# Designing a minibinder for a BLUF domain, edit by edit

The surface this binder covers is made of several helices and a stretch of chain that runs from a strand into a loop. It offers aromatic side chains to pack against, exposed backbone to hydrogen bond with, and a scattering of positive and negative charges. It belongs to our target, a BLUF domain-containing protein from Pseudomonadota.

Target sequence: MDMSDLACWMYISRATILREDADQAIDAIVAVSRPRNAALQITGALVFSGDSFAQAIEGPAEAVAELRALIARDMRHAELMTVADGEQSSRDFASWSLAYSGTAHFVAREIERIRAAIHSEPYHSQRDLRRLLGELSS

The binder has 82 residues and meets this surface mainly through its strands.

Starting design: MKLKVFRWGDYLVGKAIVKAKDEKGRERTRLIILVVEVFGKLSKEDIEEAIKAMKKIAENPDKYDEVELLGKKVKVTLSWLR

Predicted starting complex, target first:
Amino acid sequence: MDMSDLACWMYISRATILREDADQAIDAIVAVSRPRNAALQITGALVFSGDSFAQAIEGPAEAVAELRALIARDMRHAELMTVADGEQSSRDFASWSLAYSGTAHFVAREIERIRAAIHSEPYHSQRDLRRLLGELSS
Amino acid sequence: MKLKVFRWGDYLVGKAIVKAKDEKGRERTRLIILVVEVFGKLSKEDIEEAIKAMKKIAENPDKYDEVELLGKKVKVTLSWLR
Repeated sequence: MDMSDLACWMYISRATILREDADQAIDAIVAVSRPRNAALQITGALVFSGDSFAQAIEGPAEAVAELRALIARDMRHAELMTVADGEQSSRDFASWSLAYSGTAHFVAREIERIRAAIHSEPYHSQRDLRRLLGELSS
Repeated sequence: MKLKVFRWGDYLVGKAIVKAKDEKGRERTRLIILVVEVFGKLSKEDIEEAIKAMKKIAENPDKYDEVELLGKKVKVTLSWLR
């Protein structure tokens, strides 16, 4: 696999999953995603805040593009907003994981703040989401 | 137990990864997030005190709904790593 084609994509979306169904839905997402992403050489982190998903994926450019298209069609979320995409020189994540699934107000508030600022402060939004995913996954 | 403490804007955030039993008695890895709003600068002594208090909370995560940290009330938030 040619690592010079390493790509990344980060997004925030609004979850369509009711909170009462969240544990089952998140378990189902992880059960499919973990083996698929390992097979595609995709690393990254997924966060679920009850209201929103946020994720970074990184890996071979073709695999990232295929997974991005799959995620964009997934009915478990809507209002998908890209925070960052493009080539990168090295991976930020050792594996793919669900870094956080919970009810901490801090996590939900920071995702919403970042979402609200994507257009007005795109550099800060990208930096802050990358940092949030990194802190929660490490 | 691993505890990481970091500053995020006006917040001091503690993240702890512990082993704890879930509702069905299974031992699982648990993520604890503690957040305290701070204004101004924290001394190294304040940070060390906060780390010590966060460690005590993380050792007994089910005993606390709200605690005092650096003179402020802090809600304890728990999740399970999957």

Every structure here is predicted and every binding outcome is inferred from those predictions, with nothing measured. Each step edits the parent, meaning the best binder so far, and is compared with it.

## Step 1: Lysine 56 to glutamate

Changing lysine 56 to glutamate leaves the design about as likely to bind, by the model. This position lies in the binder's helix, and neither side chain has a lasting contact with the target, which probably explains why reversing the charge matters so little. The starting design remains the parent.

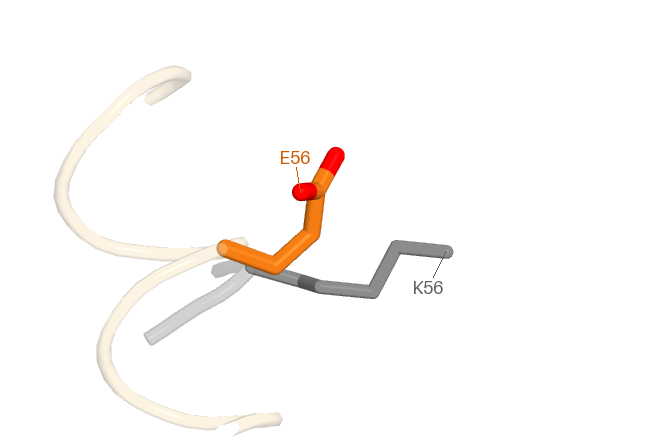
Lysine 56 to glutamate, with the old side chain gray and the new one orange; target residues, blue in close-ups, are too distant to appear here. Here and below, any dashes link polar atoms that lie close in one sampled model; the discussion ignores those that don't recur across predictions.

## Step 2: Lysine 15 to asparagine

Editing lysine 15 to asparagine, on strand 2, makes binding less likely in the model. The lysine hydrogen bonds to the backbone of target Glu135 and Ser138, while the shorter asparagine reaches only Glu135. Elsewhere, binder Leu31 loses its packing against target Tyr100, and binder Trp80 gains a hydrogen bond to target Asp23. The losses seem to outweigh the gain, and the edit is dropped.

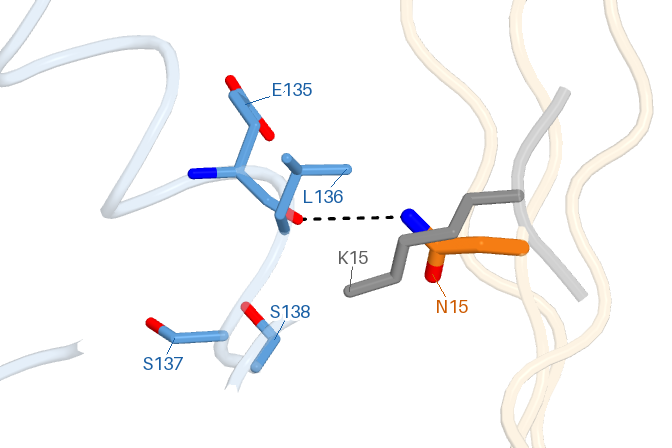
Lysine 15 to asparagine, beside target Glu135, Leu136, Ser137 and Ser138.

## Step 3: Lysine 15 to leucine

With lysine 15 changed to leucine, the predicted chance of binding is essentially unchanged. Leucine gives up the hydrogen bonds but packs against target Glu135, while binder Ile33 loses touch with target Tyr100. Nonpolar packing may compensate here in a way asparagine cannot. The parent keeps its lysine.

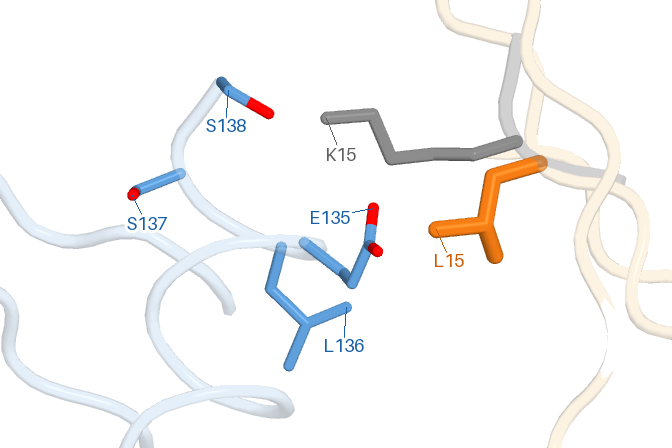
Lysine 15 to leucine, with target Glu135 through Ser138.

## Step 4: Positions 13, 15 and 31

This step takes valine 13 to tryptophan, lysine 15 to threonine and leucine 31 to valine. The design is far less likely to bind, by the model, and cannot be placed reliably on the target. In the parent, Val13 rests against target Phe106 and Leu31 against target Tyr100. A bulky tryptophan could crowd that phenylalanine, but the blame cannot be assigned to any single edit. None is kept.

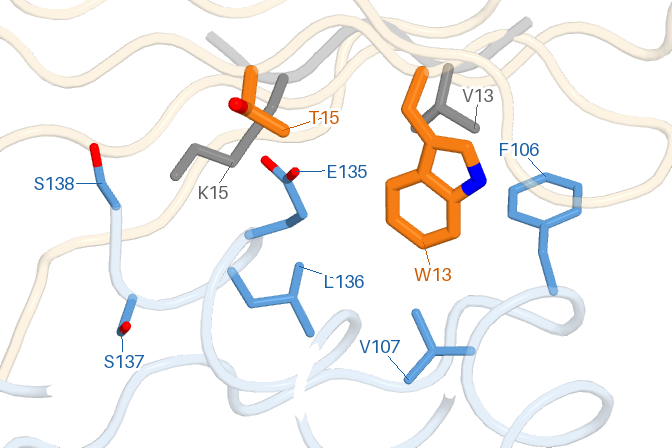
Lysine 15 to threonine and valine 13 to tryptophan, near target Phe106, Val107 and Glu135 through Ser138.

## Step 5: Positions 6, 7 and 31

Together, phenylalanine 6 to tyrosine, arginine 7 to glutamine and leucine 31 to tyrosine make predicted binding far less likely. The parent's Phe6 lies against target Glu135, its Arg7 backbone hydrogen bonds to target Arg131, and its Leu31 meets target Tyr100. The variant has no trustworthy placement, so crowding by the larger residue at 31 is only a guess. The parent stands.

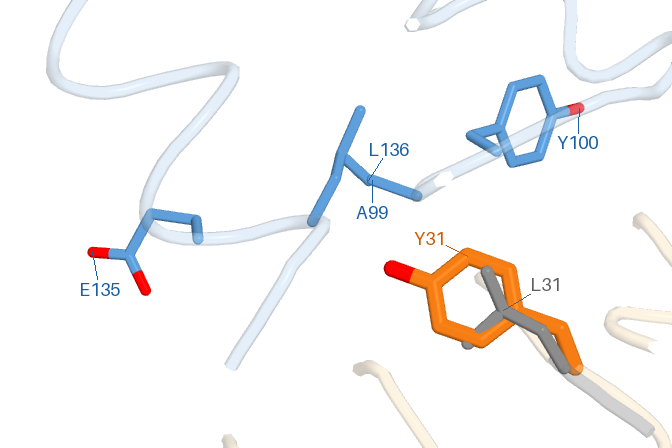
Leucine 31 to tyrosine, laid onto the parent's pose, with target Ala99, Tyr100, Glu135 and Leu136.

## Step 6: Tryptophan 8 to glutamate

Switching tryptophan 8 to glutamate leaves the design far less likely to bind, according to the model. From strand 1, the tryptophan packs against target Phe106, Glu110, Arg131 and Leu132, and hydrogen bonds to Glu110. With glutamate, no convincing complex emerges. Losing the broad ring and putting a negative charge near target Glu110 could both contribute. Tryptophan stays.

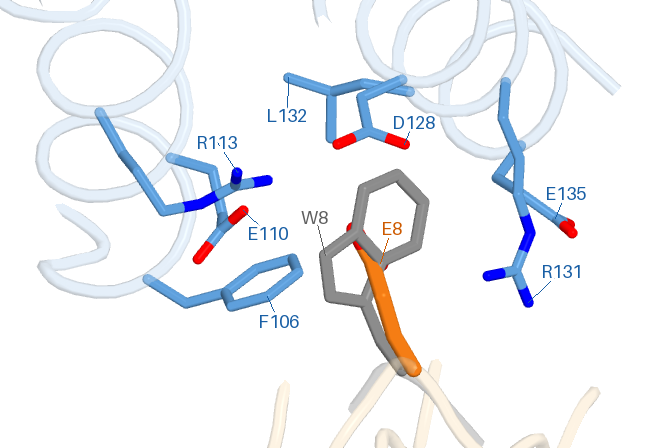
Tryptophan 8 to glutamate, overlaid on the parent's pose among target residues including Phe106, Glu110, Arg131 and Leu132.

## Step 7: Valine 13 to threonine

When valine 13 goes to threonine, the model finds binding far less likely. This strand 2 valine touches target Phe106, and without it the binder's placement becomes uncertain. Threonine has almost the same shape but swaps a methyl for a hydroxyl, which suggests that a polar group is costly beside that ring. The edit is discarded.

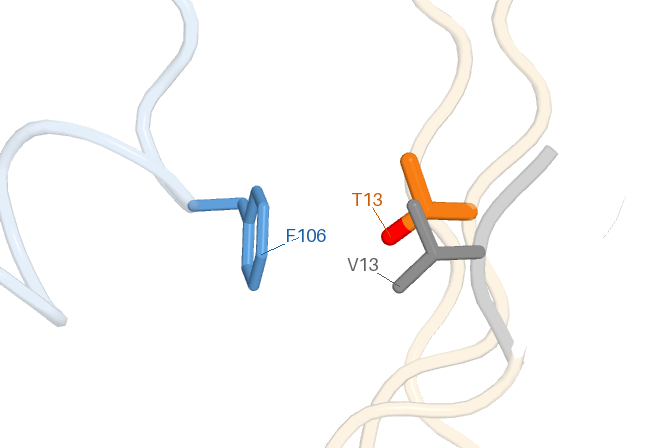
Valine 13 to threonine, next to target Phe106.

## Step 8: Positions 4, 6 and 82

The edits are lysine 4 to glutamine, phenylalanine 6 to tyrosine and arginine 82 to tyrosine. Binding becomes far less likely, by the model, with no dependable arrangement of the chains. In the parent, Lys4 forms a salt bridge with target Glu135, Phe6 packs against that same residue, and the terminal Arg82 pairs with target Asp23 and Asp27. Removing positive charges that face acidic residues is a plausible cause, though the edits cannot be separated. All are dropped.

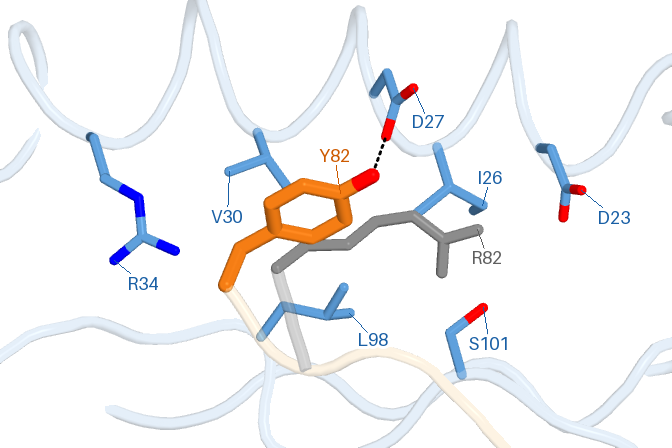
Arginine 82 to tyrosine, with target residues including Asp23, Asp27, Arg34 and Leu98.

## Step 9: Phenylalanine 6 to methionine

Taking phenylalanine 6 to methionine lowers the modelled likelihood of binding. Both side chains reach from strand 1 to lie against target Glu135, so the contacts do not explain the difference. A rigid ring may offer a steadier surface than a flexible chain. The parent retains phenylalanine.

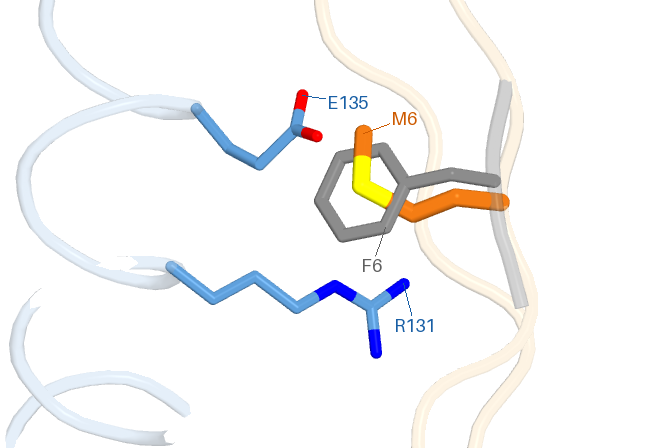
Phenylalanine 6 to methionine, beside target Arg131 and Glu135.

## Step 10: Tyrosine 11 to glutamate

Changing tyrosine 11 to glutamate makes the design more likely to bind, by the model. The tyrosine, on strand 2, leans against target Arg109 and hydrogen bonds to it. Glutamate forms a salt bridge with that arginine instead, and the matching of opposite charges probably accounts for the gain. This design becomes the parent.

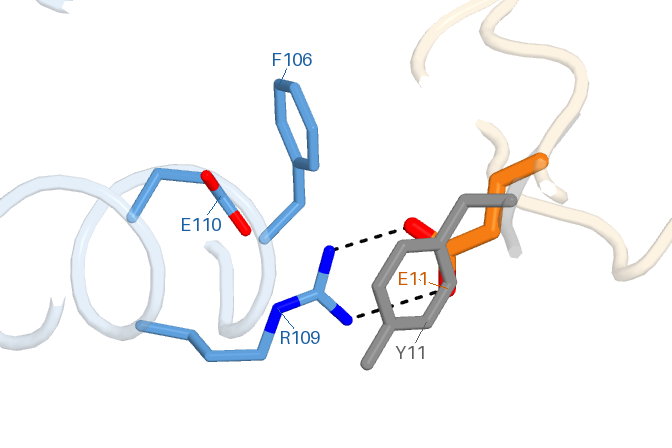
Tyrosine 11 to glutamate, with target Phe106, Arg109 and Glu110.

## Step 11: Glutamate 11 to isoleucine

Editing glutamate 11 to isoleucine raises the predicted likelihood of binding. The salt bridge to target Arg109 gives way to packing against target Phe106, so this position can apparently use either a charged or a nonpolar partner.

Distant shifts may also count. Binder Arg82 gains packing and a salt bridge with target Asp23, while binder Lys15 loses its bond to the target Glu135 backbone and binder Leu81 leaves target Tyr100. The isoleucine design is the new parent.

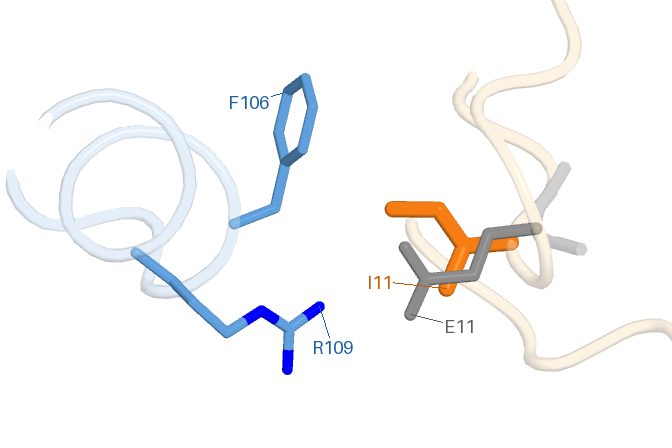
Glutamate 11 to isoleucine, near target Phe106 and Arg109.

## Step 12: Glutamate 37 to proline

With glutamate 37 changed to proline, the model rates the design less likely to bind. Neither residue steadily touches the target, but proline lacks a backbone amide hydrogen and may distort strand 3. Contacts do shift elsewhere: binder Leu81 gains packing with target Leu98 and Tyr100, while binder Ile33, Thr77 and Arg82 lose packing with target Ala104, Thr103 and Asp23, respectively. The edit is not kept.

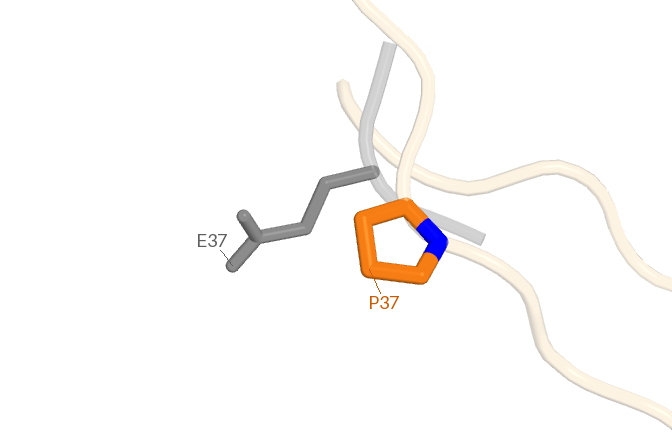
Glutamate 37 to proline, with no target residue near enough to draw.

## Step 13: Positions 11, 31 and 79

This step combines isoleucine 11 to glutamate, leucine 31 to valine and serine 79 to glycine. The design is far more likely to bind, by the model.

Binder Glu11 restores the salt bridge with target Arg109, and the smaller Val31 still packs against target Tyr100. On strand 6, Gly79 gives up the serine's hydrogen bond to the target Ser101 backbone and only grazes that loop. Binder Arg26 and Arg28 gain salt bridges with target Asp27, and binder Lys15 regains the target Glu135 backbone, although some packing is lost elsewhere.

Smaller side chains may let the sheet settle better against the loop, but this step alone cannot apportion the credit. All three edits pass into the new parent.

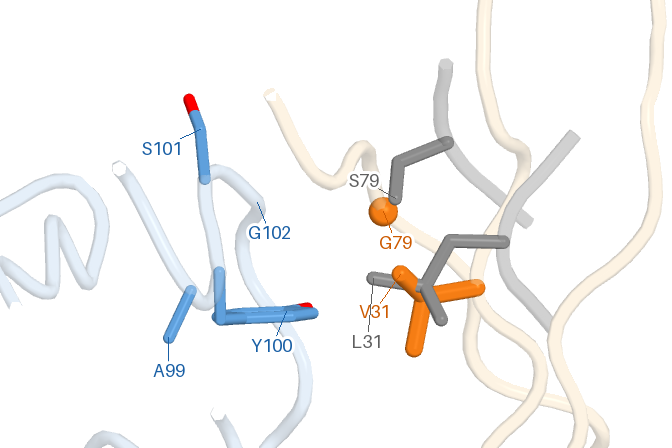
Serine 79 to glycine and leucine 31 to valine, beside target Ala99 through Gly102.

## Step 14: Tryptophan 8 to valine

Switching tryptophan 8 to valine makes modelled binding far less likely. Valine still touches target Phe106 but loses the tryptophan's contacts with target Glu110, Arg131 and Leu132. Since glutamate also fares badly here, the site seems to need the ring's size, and perhaps its hydrogen bond, beyond mere nonpolar character. The parent is unchanged.

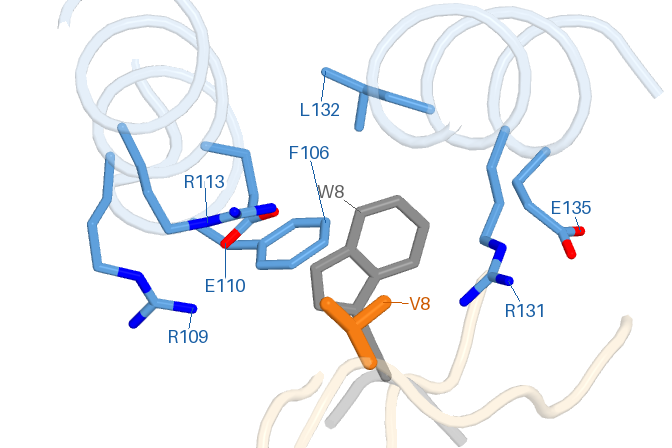
Tryptophan 8 to valine, among target residues including Phe106, Glu110, Arg131 and Leu132.

## Step 15: Arginine 82 to phenylalanine

When arginine 82 goes to phenylalanine, the predicted likelihood of binding falls sharply. The ring packs against target Asp23, Ile26, Asp27 and Leu98, and its backbone still bonds to target Arg34. Gone are the salt bridge with target Asp27 and the backbone pairing with target Leu98. Packing apparently cannot replace these polar links, and arginine stays.

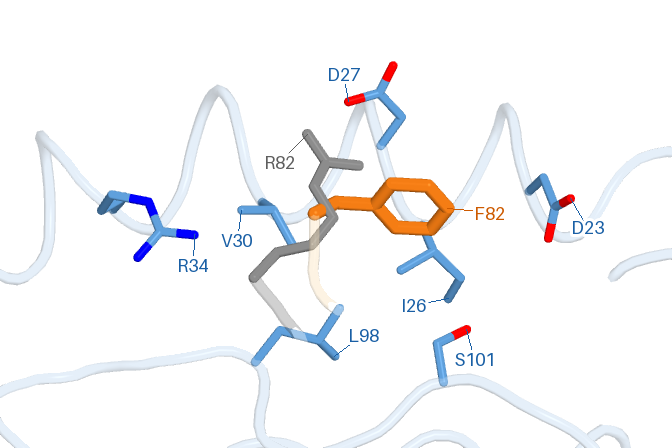
Arginine 82 to phenylalanine, with target residues including Asp23, Ile26, Asp27, Arg34 and Leu98.

## Step 16: Valine 35 to isoleucine

Taking valine 35 to isoleucine, on strand 3, leaves the design far less likely to bind in the model. Both residues touch target Phe106, but binder Ile33 trades that ring for target Ala104, and the backbones of binder Leu78 and Arg82 lose hydrogen bonds to target Tyr100 and Leu98. One extra carbon may be enough to disturb a close fit. Valine is retained.

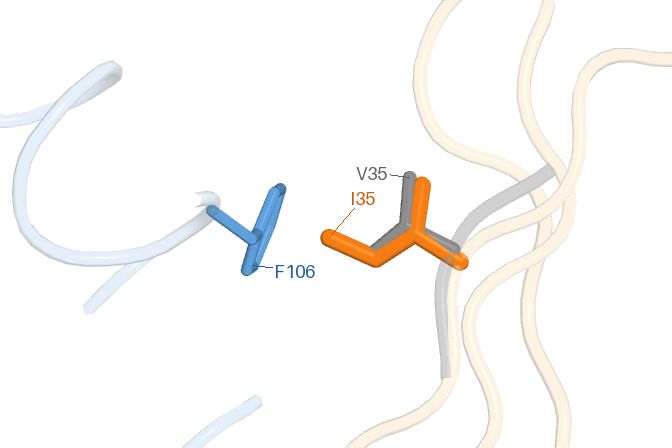
Valine 35 to isoleucine, beside target Phe106.

## Step 17: Valine 31 to leucine

Returning valine 31 to leucine makes binding far less likely, by the model. Either residue reaches from strand 3 to target Tyr100. With leucine, however, binder Lys4 loses its bond to the target Glu135 backbone, and binder Lys15 and Ile33 stop packing against target Leu136 and Phe106.

This reversal isolates one edit from step 13 and shows that valine matters in this parent, perhaps because leucine props the sheet away from the target. Valine stays.

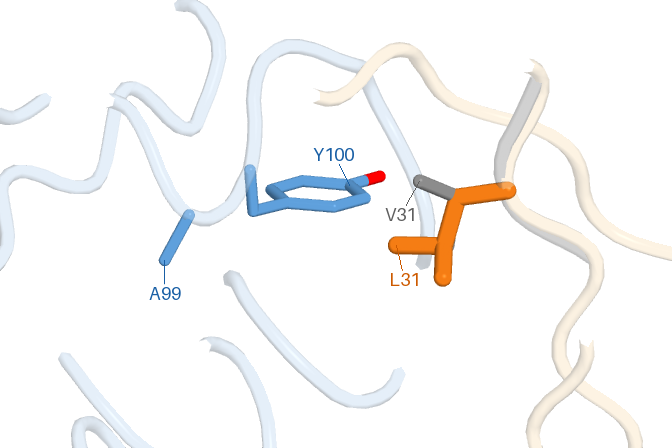
Valine 31 to leucine, next to target Ala99 and Tyr100.

## Step 18: Tryptophan 80 to phenylalanine

After editing tryptophan 80 to phenylalanine, the design is predicted to be far less likely to bind. Both residues pair backbone to backbone with target Ser101, so the direct contact offers no explanation. Binder Arg26 loses its salt bridge with target Asp27, and binder Leu78 and Arg82 lose backbone bonds to target Tyr100 and Leu98. The larger ring may help position strand 6, and the parent keeps it.

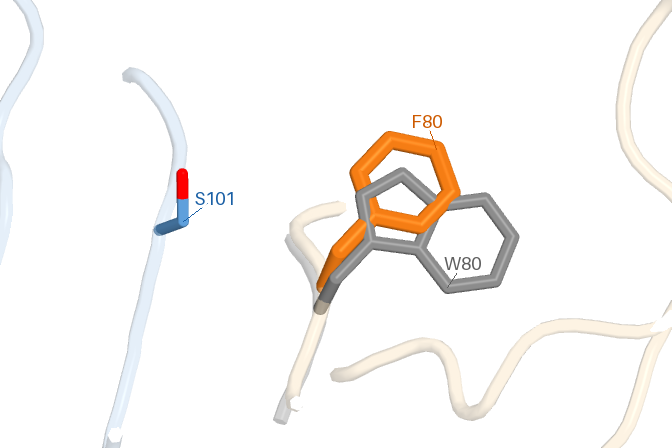
Tryptophan 80 to phenylalanine, with target Ser101.

## Step 19: Positions 4, 13 and 82

Combining lysine 4 to histidine, valine 13 to isoleucine and arginine 82 to leucine gives a design far less likely to bind, by the model. Binder His4 hydrogen bonds to target Glu135 and binder Leu82 touches target Asp27, but the salt bridges at these sites disappear. Binder Ile13 still meets target Phe106, with added bulk. Lost charge, crowding or both could be responsible, and none of the edits is kept.

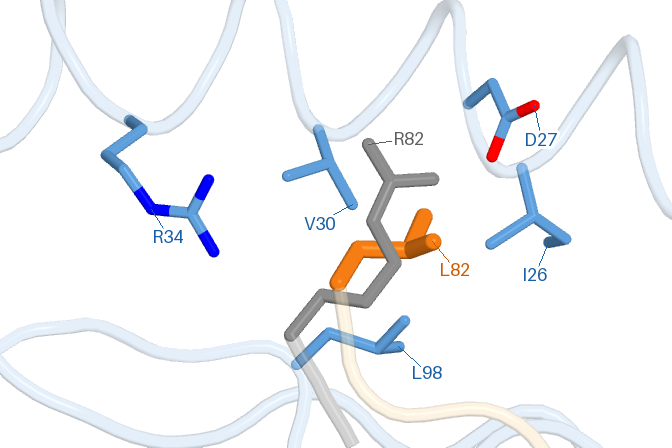
Arginine 82 to leucine, near target Ile26, Asp27, Val30, Arg34 and Leu98.

## The resulting design

The best design comes from step 13 and is far more likely to bind than the start, by the model. It carries tyrosine 11 to glutamate, leucine 31 to valine and serine 79 to glycine.

Final design: MKLKVFRWGDELVGKAIVKAKDEKGRERTRVIILVVEVFGKLSKEDIEEAIKAMKKIAENPDKYDEVELLGKKVKVTLGWLR

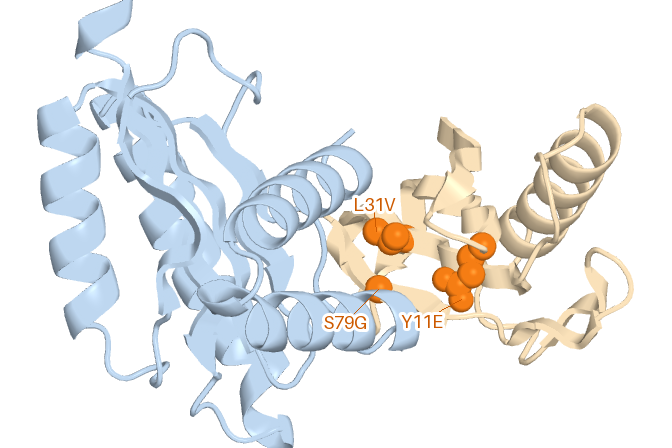
The whole final complex, with the target pale blue, the binder pale orange and the side chains that differ from the start as orange spheres.

## What this target wants from a binder

The predictions favor a closely fitted nonpolar center. Binder Trp8 spans target Phe106, Glu110, Arg131 and Leu132, while binder Val13, Ile33 and Val35 gather around that phenylalanine. Valine suits binder position 31, against target Tyr100. Position 11 can use glutamate for target Arg109 or isoleucine for target Phe106. Isoleucine does better in the direct comparison, although the best design carries glutamate.

Around that center, the favored design sets positive charges against acidic residues: binder Lys4 at target Glu135, and binder Arg26, Arg28 and Arg82 at target Asp27. Of these, only Arg82 is tested alone. The backbones of binder Leu78, Trp80 and Arg82 also hydrogen bond along target Leu98 through Ser101. Binder Gly79 may make room for this, but its contribution is never isolated.

The predictions argue against replacing the binder's aromatic residues at 6, 8 and 80, putting a polar group at 13 or asparagine at 15, enlarging the valines at 31 and 35, placing proline at 37, or trading the charge at 82 for packing.